Target: GerMN domain-containing protein, from Eubacteriales: MKKKMAALLLAFGVLAGCAPQGQQEPISSQAGSSAAPEAQYEQVTLYLPNENADGMVEENAKIEVTDSAGKVEDMVQALVSSGALPEGTETLAVNWKDDCLSVDLNQAFADGIQNSGTAGETMILASLVNTLWAYYEPAELVLTVDGDPLETGHNIYDQPFTAPYTFE
Starting design, a nanobody numbered sequentially along the chain: QVKLQESGGGLVQPGGSLRLSCASSVPISIFKFMGWYRQAPGKQRELVAGITSRGRTNYADSVKGRFTISRDDAKNTVFLQMNSLTTEDTAVYYCNAFAGDGSGPKDYWGQGTQVTVSS

Predicted complex (target, then binder):
Amino acid sequence: MKKKMAALLLAFGVLAGCAPQGQQEPISSQAGSSAAPEAQYEQVTLYLPNENADGMVEENAKIEVTDSAGKVEDMVQALVSSGALPEGTETLAVNWKDDCLSVDLNQAFADGIQNSGTAGETMILASLVNTLWAYYEPAELVLTVDGDPLETGHNIYDQPFTAPYTFE
Amino acid sequence: QVKLQESGGGLVQPGGSLRLSCASSVPISIFKFMGWYRQAPGKQRELVAGITSRGRTNYADSVKGRFTISRDDAKNTVFLQMNSLTTEDTAVYYCNAFAGDGSGPKDYWGQGTQVTVSS
């Protein structure tokens, strides 16, 4: 099914790039083997709204060194704990391939954005996008909700992000 | 303190070319993304072209095939080659950089350079 969407973000005109694939594997097996090695951690930078919600501040967090699905979920949960993402937000699937990062999120993410107004929507998306961008340095970043483009009361995000969010 | 300085703007006839430069006071290898943005009168600022630290590029549809972003790490400079210019390319062009490493302000902006495409 092809969904008609308004693109607010600049995207390069090749639809075959980072488009959501619909067959992305969900995050279903984060557990290691029965003899999993001792967990390793690395520091990452979280991007959080500033007090005025018109720019960002940074906070260090630790995530477990694991596959991309685990790392993305750890960063998402760190952002939730810091108040930057809606409560109940979880990653459903992650694909990191060909410098394209695709992240599928649950409905709690979309619901929380719906109630945040335009500035809140921007700060939530900037927190997630800039945190992931700082870690992965992707060519394109695709966000979906339950496999569909994120749709808010203000925007439809049917094009890849091709840059981090900017502030003055 | 990081400073970005744009140069190369000016007045050009339709069909002409310009090359913009963005010189950085620090090595550009520290930036995870650098981009050219433009803002025309009455319009929102828009991304024109971006380049990652690994040299991957992206372009707005309106400039694809006409503009080329490149970087020269030895000169700490990012370039925008603009060919086949039209009046719709008239705008102030800004250089932006994203460090993404927790070491300071996250957005670095130049002051902008005016590009005017007019007969």
The structures are computed, and so are the outcomes: each reflects how a structure prediction model scores the variant's interface, and nothing here has been measured.

Model output for Arg56Tyr in CDR2: strongly impaired predicted binding to the target. In the starting design, the binder's Arg56 forms a salt bridge with the target's Asp99 and lies against Ala139. With Tyr56 the model cannot settle on a placement for the binder, so there are no new contacts to read. The likely reason is charge, since tyrosine cannot replace arginine's ionic partnership with Asp99. The starting design remains the running best.

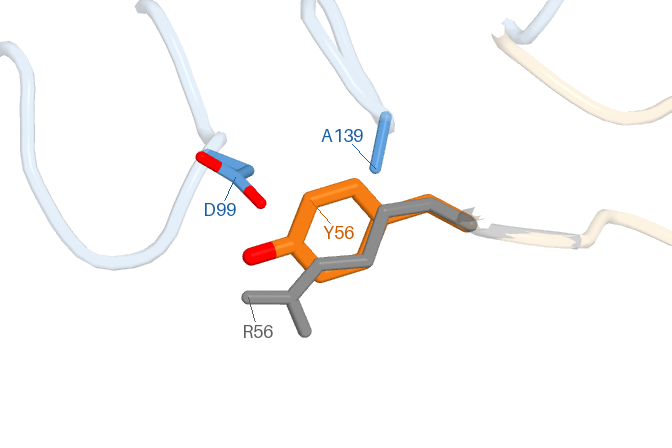
Arg56Tyr, laid onto the earlier design's pose, with the old side chain in gray, the new one in orange and the target's Asp99 and Ala139 in blue. These views use one predicted model apiece and draw its polar contacts as dashes; only those that persist from model to model count as bonds in the text.

With Phe98Leu in place in CDR3, predicted binding falls a long way. Phe98 starts out buried among the target's Tyr47, Asn130, Trp133, Ala134 and Pro164, a largely hydrophobic pocket with two aromatic residues. The model finds no dependable position for the Leu98 variant. Leucine is still hydrophobic, so the loss probably reflects the missing aromatic ring. The running best is still the starting design.

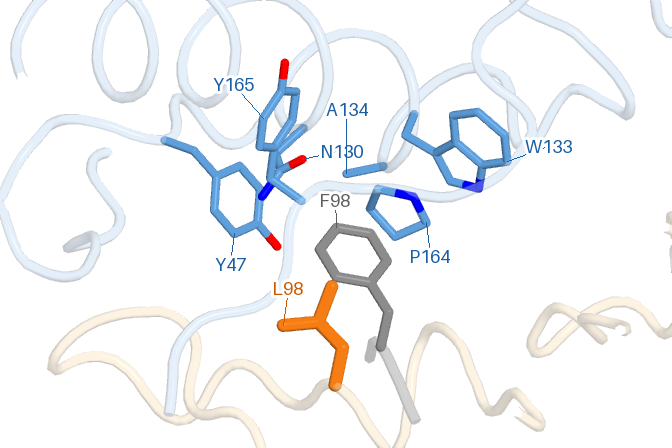
Phe98Leu near the target's Tyr47, Asn130, Trp133, Ala134, Pro164 and Tyr165.

In the Lys106Leu variant, the binder's modelled hold on the target is much weaker. Lys106, also in CDR3, makes a salt bridge with the target's Glu58 in the starting design and packs against Tyr47 and Glu58. Once it is leucine, the prediction no longer yields a trustworthy complex. Leucine could still offer a hydrophobic surface to Tyr47 but has no charge to pair with Glu58, which may be what costs it. The starting design is carried forward.

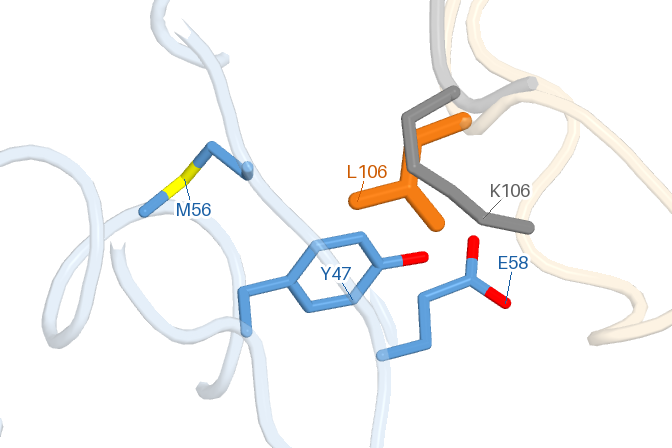
Lys106Leu, laid onto the earlier design's pose, near the target's Tyr47, Met56 and Glu58.

Model output for Phe33Thr in CDR1: strongly impaired predicted binding to the target. Phe33 begins packed against the target's Trp133, Ala163 and Pro164. The threonine variant gives no reliable placement, so its own contacts are unknown. Threonine is smaller and partly polar, and it probably fills this hydrophobic site poorly. The running best does not change.

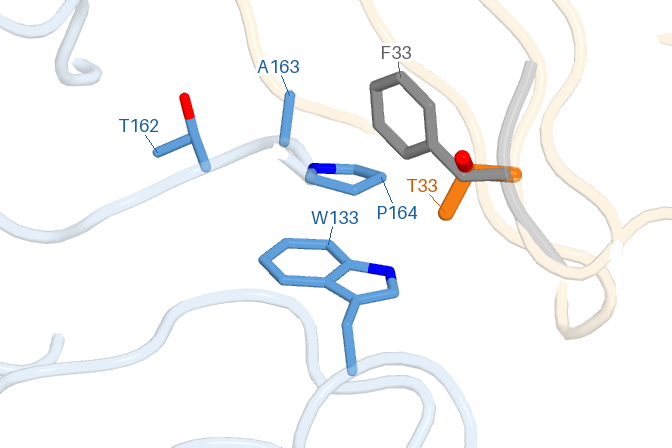
Phe33Thr, laid onto the earlier design's pose, near the target's Trp133, Thr162, Ala163 and Pro164.

With Phe33Ile in place, predicted binding falls steeply. The replacement is made at the same position in the starting design, so the contacts at stake are again those with the target's Trp133, Ala163 and Pro164. Here too the model cannot place the binder with any assurance. Isoleucine keeps the hydrophobic character but not the ring, which suggests that greasiness alone does not satisfy this site. The starting design stays in front.

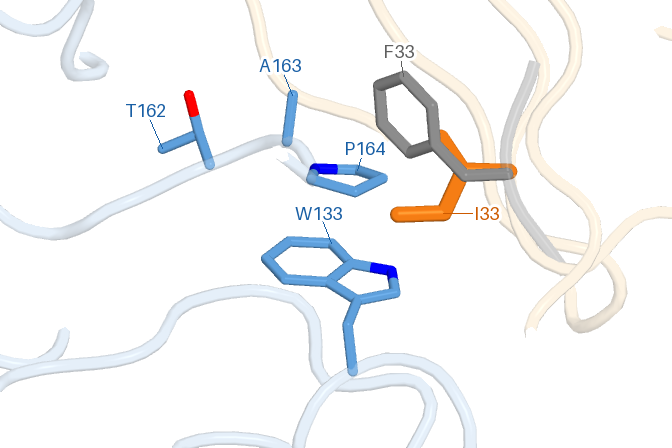
Phe33Ile, laid onto the earlier design's pose, near the target's Trp133, Thr162, Ala163 and Pro164.

In the Phe33Asn variant, the binder's computed hold on the target is far weaker. Asparagine takes the place of the phenylalanine that packs on the target's Trp133, Ala163 and Pro164, and the predicted complex loses its definition. A polar amide is a plausible mismatch for a tryptophan, an alanine and a proline. The starting design is kept.

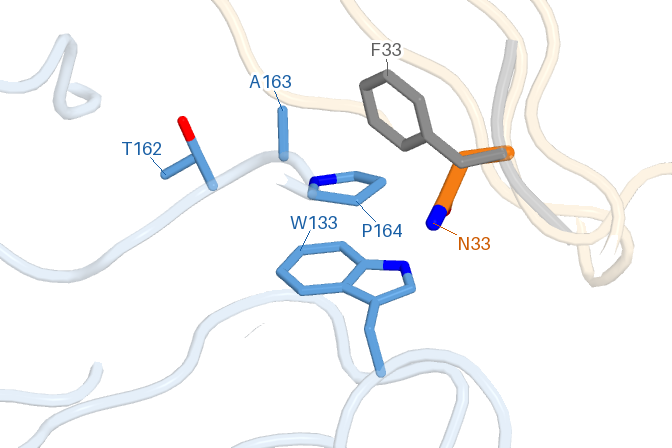
Phe33Asn, laid onto the earlier design's pose, near the target's Trp133, Thr162, Ala163 and Pro164.

Model output for Phe33Ser: strongly impaired predicted binding to the target. Serine is both small and polar, and it would leave most of the space occupied by Phe33 beside the target's Trp133, Ala163 and Pro164 empty. Once more no dependable arrangement emerges. Lost size and lost aromaticity both fit the result, and this variant cannot separate them. The running best is still the starting design.

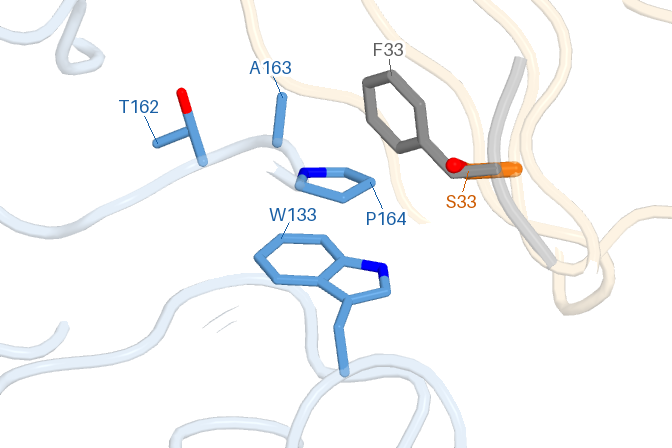
Phe33Ser, laid onto the earlier design's pose, near the target's Trp133, Thr162, Ala163 and Pro164.

With Asp101Tyr in place in CDR3, predicted binding falls far below that of the starting design. Asp101 has only marginal contact with the target's Thr45 and Tyr47, so little seems to be at stake, yet the tyrosine variant has no settled placement. The contacts do not explain so large a drop. The starting design goes forward again.

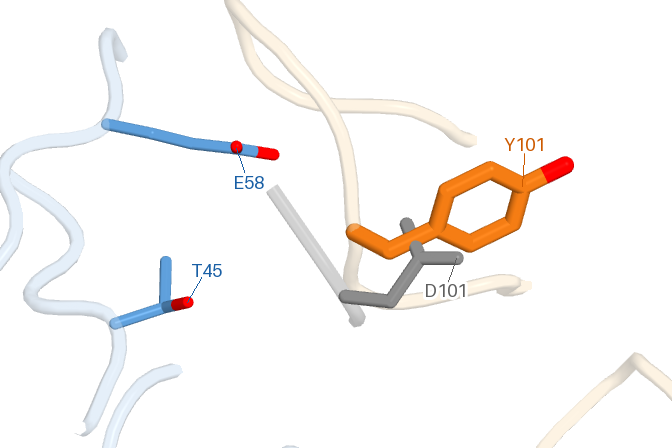
Asp101Tyr near the target's Thr45 and Glu58.

In the Arg54Phe variant, the binder's modelled hold on the target is stronger. In CDR2 of the starting design, Arg54 forms a salt bridge with the target's Asp99, and its side chain hydrogen-bonds to the backbone of Tyr136 and Glu137. Phe54 gives up all of that and packs on Glu137 instead. Around it, the binder's Lys32 drops its contacts with Ala134 and forms a salt bridge with Glu137, Thr52 packs on Glu137, and the backbone of Ser53 hydrogen-bonds to Glu137. One possible reading is that removing one positive charge leaves Glu137 free to pair with Lys32, while Arg56 still covers Asp99. The design with Phe54 becomes the running best.

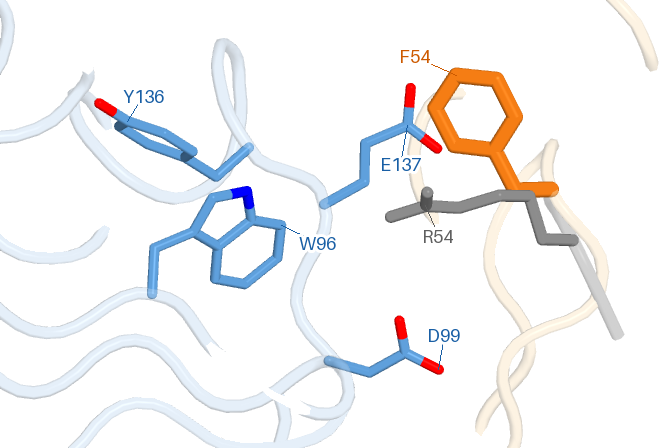
Arg54Phe near the target's Trp96, Asp99, Tyr136 and Glu137.

Model output for Asp101Leu, now made in the Phe54 design: strongly impaired predicted binding to the target. Asp101 still makes only slight contact with the target's Thr45 and Tyr47. With leucine there, the model again fails to commit to a placement. As with tyrosine at this position, the contacts offer no explanation. The Phe54 design remains the running best.

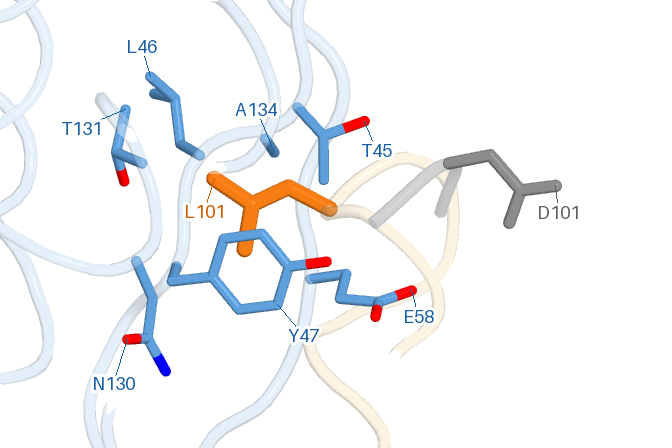
Asp101Leu, laid onto the earlier design's pose, near the target's Thr45, Leu46, Tyr47, Glu58, Asn130, Thr131 and Ala134.

With Asp107Asn in place at the end of CDR3, predicted binding rises. Asp107 packs on the target's Thr166, and its side chain hydrogen-bonds to the backbone of Phe167; Asn107 does both as well. The changes lie elsewhere: the binder's Arg45 gains a salt bridge with Glu168, the backbone of Gly104 hydrogen-bonds to Glu58, and Pro105 packs on Val57, while Lys106 loses its packing on Tyr47 and Met56. Since the local contacts are the same, losing the negative charge near the target's acidic Glu168 may be what helps. The running best now carries Phe54 and Asn107.

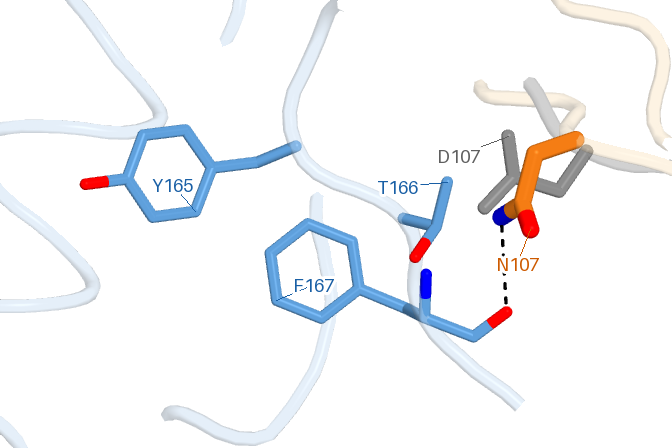
Asp107Asn near the target's Tyr165, Thr166 and Phe167.

In the Lys32Met variant, the binder's predicted hold on the target is much weaker. In the running best, Lys32 packs on the target's Glu137 and forms a salt bridge with it. Met32 touches both Ala134 and Glu137 but cannot make the ionic bond. The whole binder also shifts, and the backbone hydrogen bonds from Gly102 and Ser103 to Glu58 disappear, along with the close approach of Asp101 to that same acidic residue. The lost charge pairing is a reasonable suspect, though the shift clouds the comparison. The Phe54 and Asn107 design is retained.

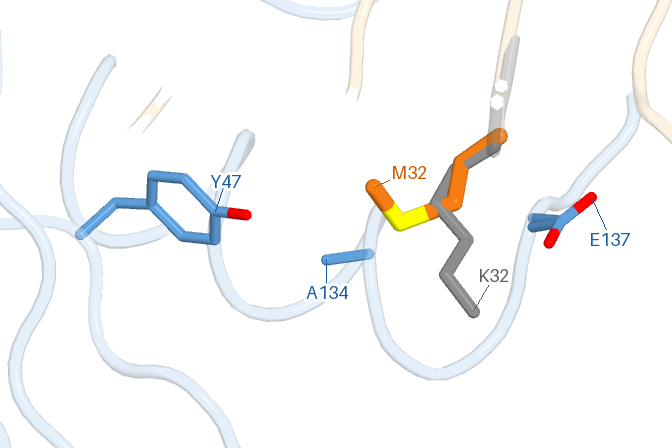
Lys32Met near the target's Tyr47, Ala134 and Glu137.

Model output for Gly100Leu in CDR3: strongly impaired predicted binding to the target. Gly100 has no side chain to offer, but its backbone hydrogen-bonds to the target's Tyr47. Leu100 packs on Thr45, Tyr47 and Glu58, yet that bond is gone, as are the backbone hydrogen bonds from Ser103 and Gly104 to Glu58. The added bulk probably disturbs how this stretch of the loop sits against the target. The running best is unchanged.

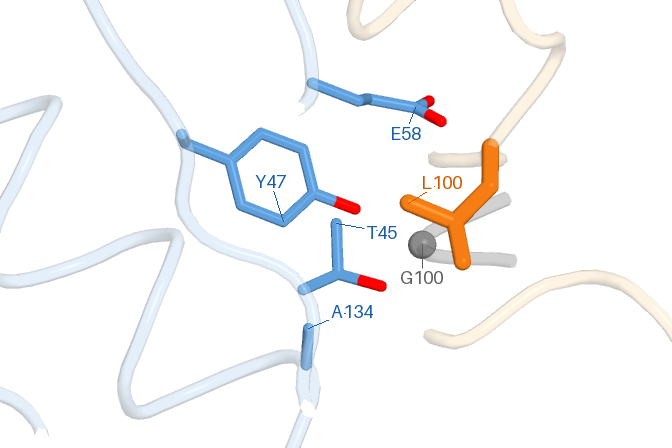
Gly100Leu near the target's Thr45, Tyr47, Glu58 and Ala134.

With Asp101Tyr in place once more, this time alongside Phe54 and Asn107, predicted binding stays about level. In this running best, Asp101 sits close to the target's Glu58, an unfavorable meeting of like charges. Tyr101 removes that but finds no lasting contact of its own. The binder shifts, losing the backbone hydrogen bonds from Ser103 and Gly104 to Glu58 and the packing of Pro105 on Val57. Relief from repulsion may offset those losses. With no clear gain, the running best stands.

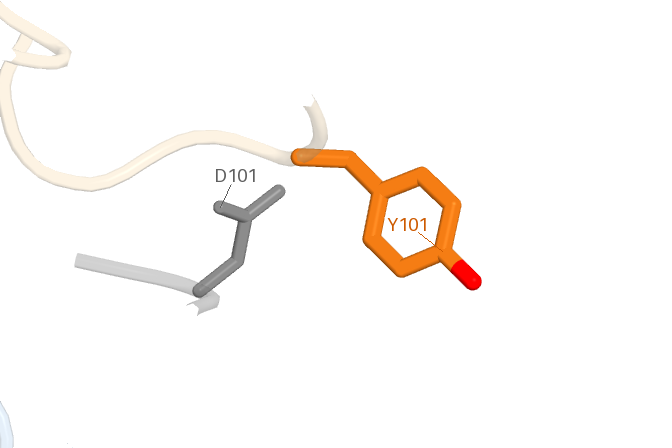
Asp101Tyr in the later design, with the old binder laid onto the new pose and no target residue close enough to be drawn.

In the Asn107Leu variant, the binder's computed hold on the target is weaker. Asn107 packs on the target's Thr166 and hydrogen-bonds to the backbone of Phe167. Leu107 packs on both residues but gives up the hydrogen bond, and the binder's Leu47 loses its packing on Thr162. The extra hydrophobic contact apparently does not pay for what is lost. Asn107 stays in the running best.

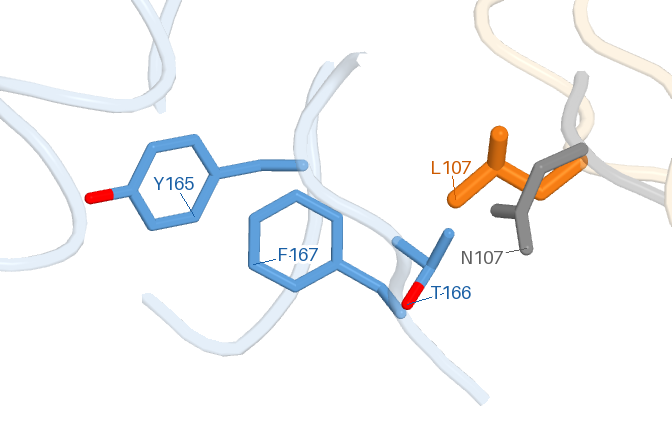
Asn107Leu near the target's Tyr165, Thr166 and Phe167.

Model output for Gly104Tyr in CDR3: essentially unaltered predicted binding to the target. The backbone hydrogen bond from Gly104 to the target's Glu58 is lost, and Tyr104 only grazes that residue. Ser103's backbone bond to Glu58 and Pro105's packing on Val57 go too, as does the close approach of Asp101 to Glu58. In return, Lys106 packs on Tyr47 and Met56 and hydrogen-bonds to the backbone of Met56. Gains and losses seem to balance, and the running best is kept.

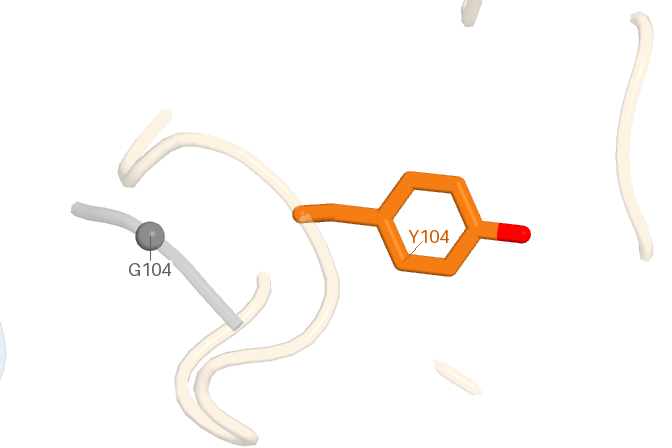
Gly104Tyr, with the old binder laid onto the new pose and no target residue close enough to be drawn.

With Asn107Phe in place, predicted binding rises. Like leucine at this position, Phe107 packs on the target's Thr166 and Phe167 and lacks the side-chain hydrogen bond to the backbone of Phe167. Unlike leucine, it brings an aromatic ring, which probably suits a neighbor that is itself a phenylalanine. This variant becomes the running best.

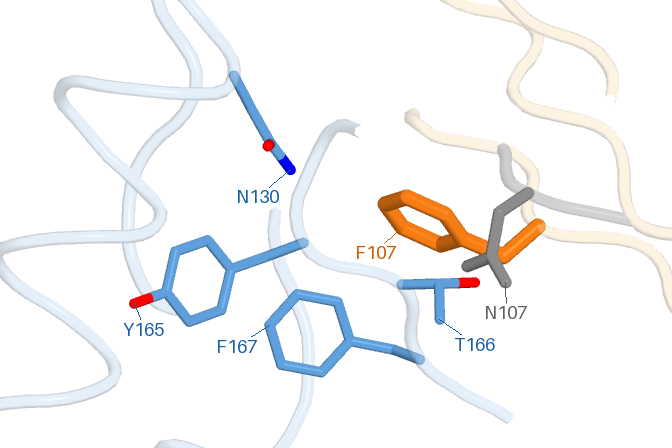
Asn107Phe near the target's Asn130, Tyr165, Thr166 and Phe167.

That last variant is the best design overall. It carries Arg54Phe and Asp107Phe relative to the start, and its predicted binding is far better than the starting design's.
Final design: QVKLQESGGGLVQPGGSLRLSCASSVPISIFKFMGWYRQAPGKQRELVAGITSFGRTNYADSVKGRFTISRDDAKNTVFLQMNSLTTEDTAVYYCNAFAGDGSGPKFYWGQGTQVTVSS

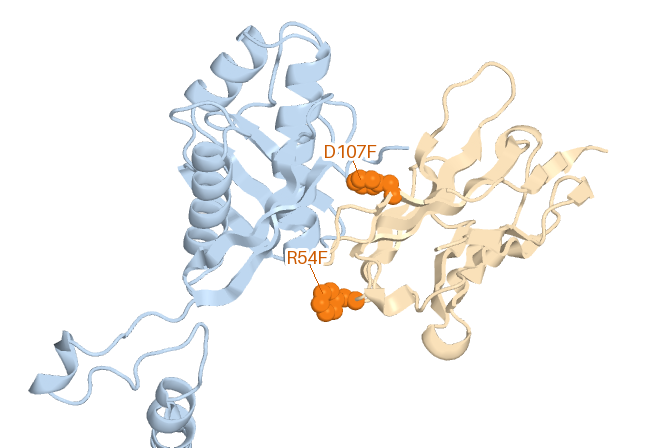
The whole final complex, with the target in pale blue, the binder in pale orange and the side chains that differ from the start shown as orange spheres.

Taken together, the predictions favor a binder that meets this target with aromatic rings at its hydrophobic surfaces and positive charges at its acidic ones. Positions 33 and 98 carry the hydrophobic core around the target's Trp133, Ala134 and Pro164. Both are best left as phenylalanine: threonine, isoleucine, asparagine and serine all fail at 33, and leucine fails at 98. Position 107, facing Thr166 and Phe167, also favors phenylalanine; asparagine improves on aspartate there, but leucine falls behind asparagine, so hydrophobicity without a ring is not enough.

For charge, keep Arg56 for Asp99 and Lys32 for Glu137, remembering that each rests on a single replacement and that the one at 32 also moves the binder. Lys106 deserves more caution. Leucine there is costly in the starting design, but the final interface no longer shows a close contact from this lysine. At position 54, phenylalanine against Glu137 is preferred to arginine, so more positive charge is not always better.

The CDR3 loop beside Tyr47 and Glu58 leans on its backbone. Keep Gly100 and avoid bulk there; position 104 tolerates tyrosine without benefit. Position 101 remains unsettled: leucine and tyrosine are both damaging in earlier designs, yet tyrosine is neutral in a later one, so a verdict reached in one background is worth checking again in another.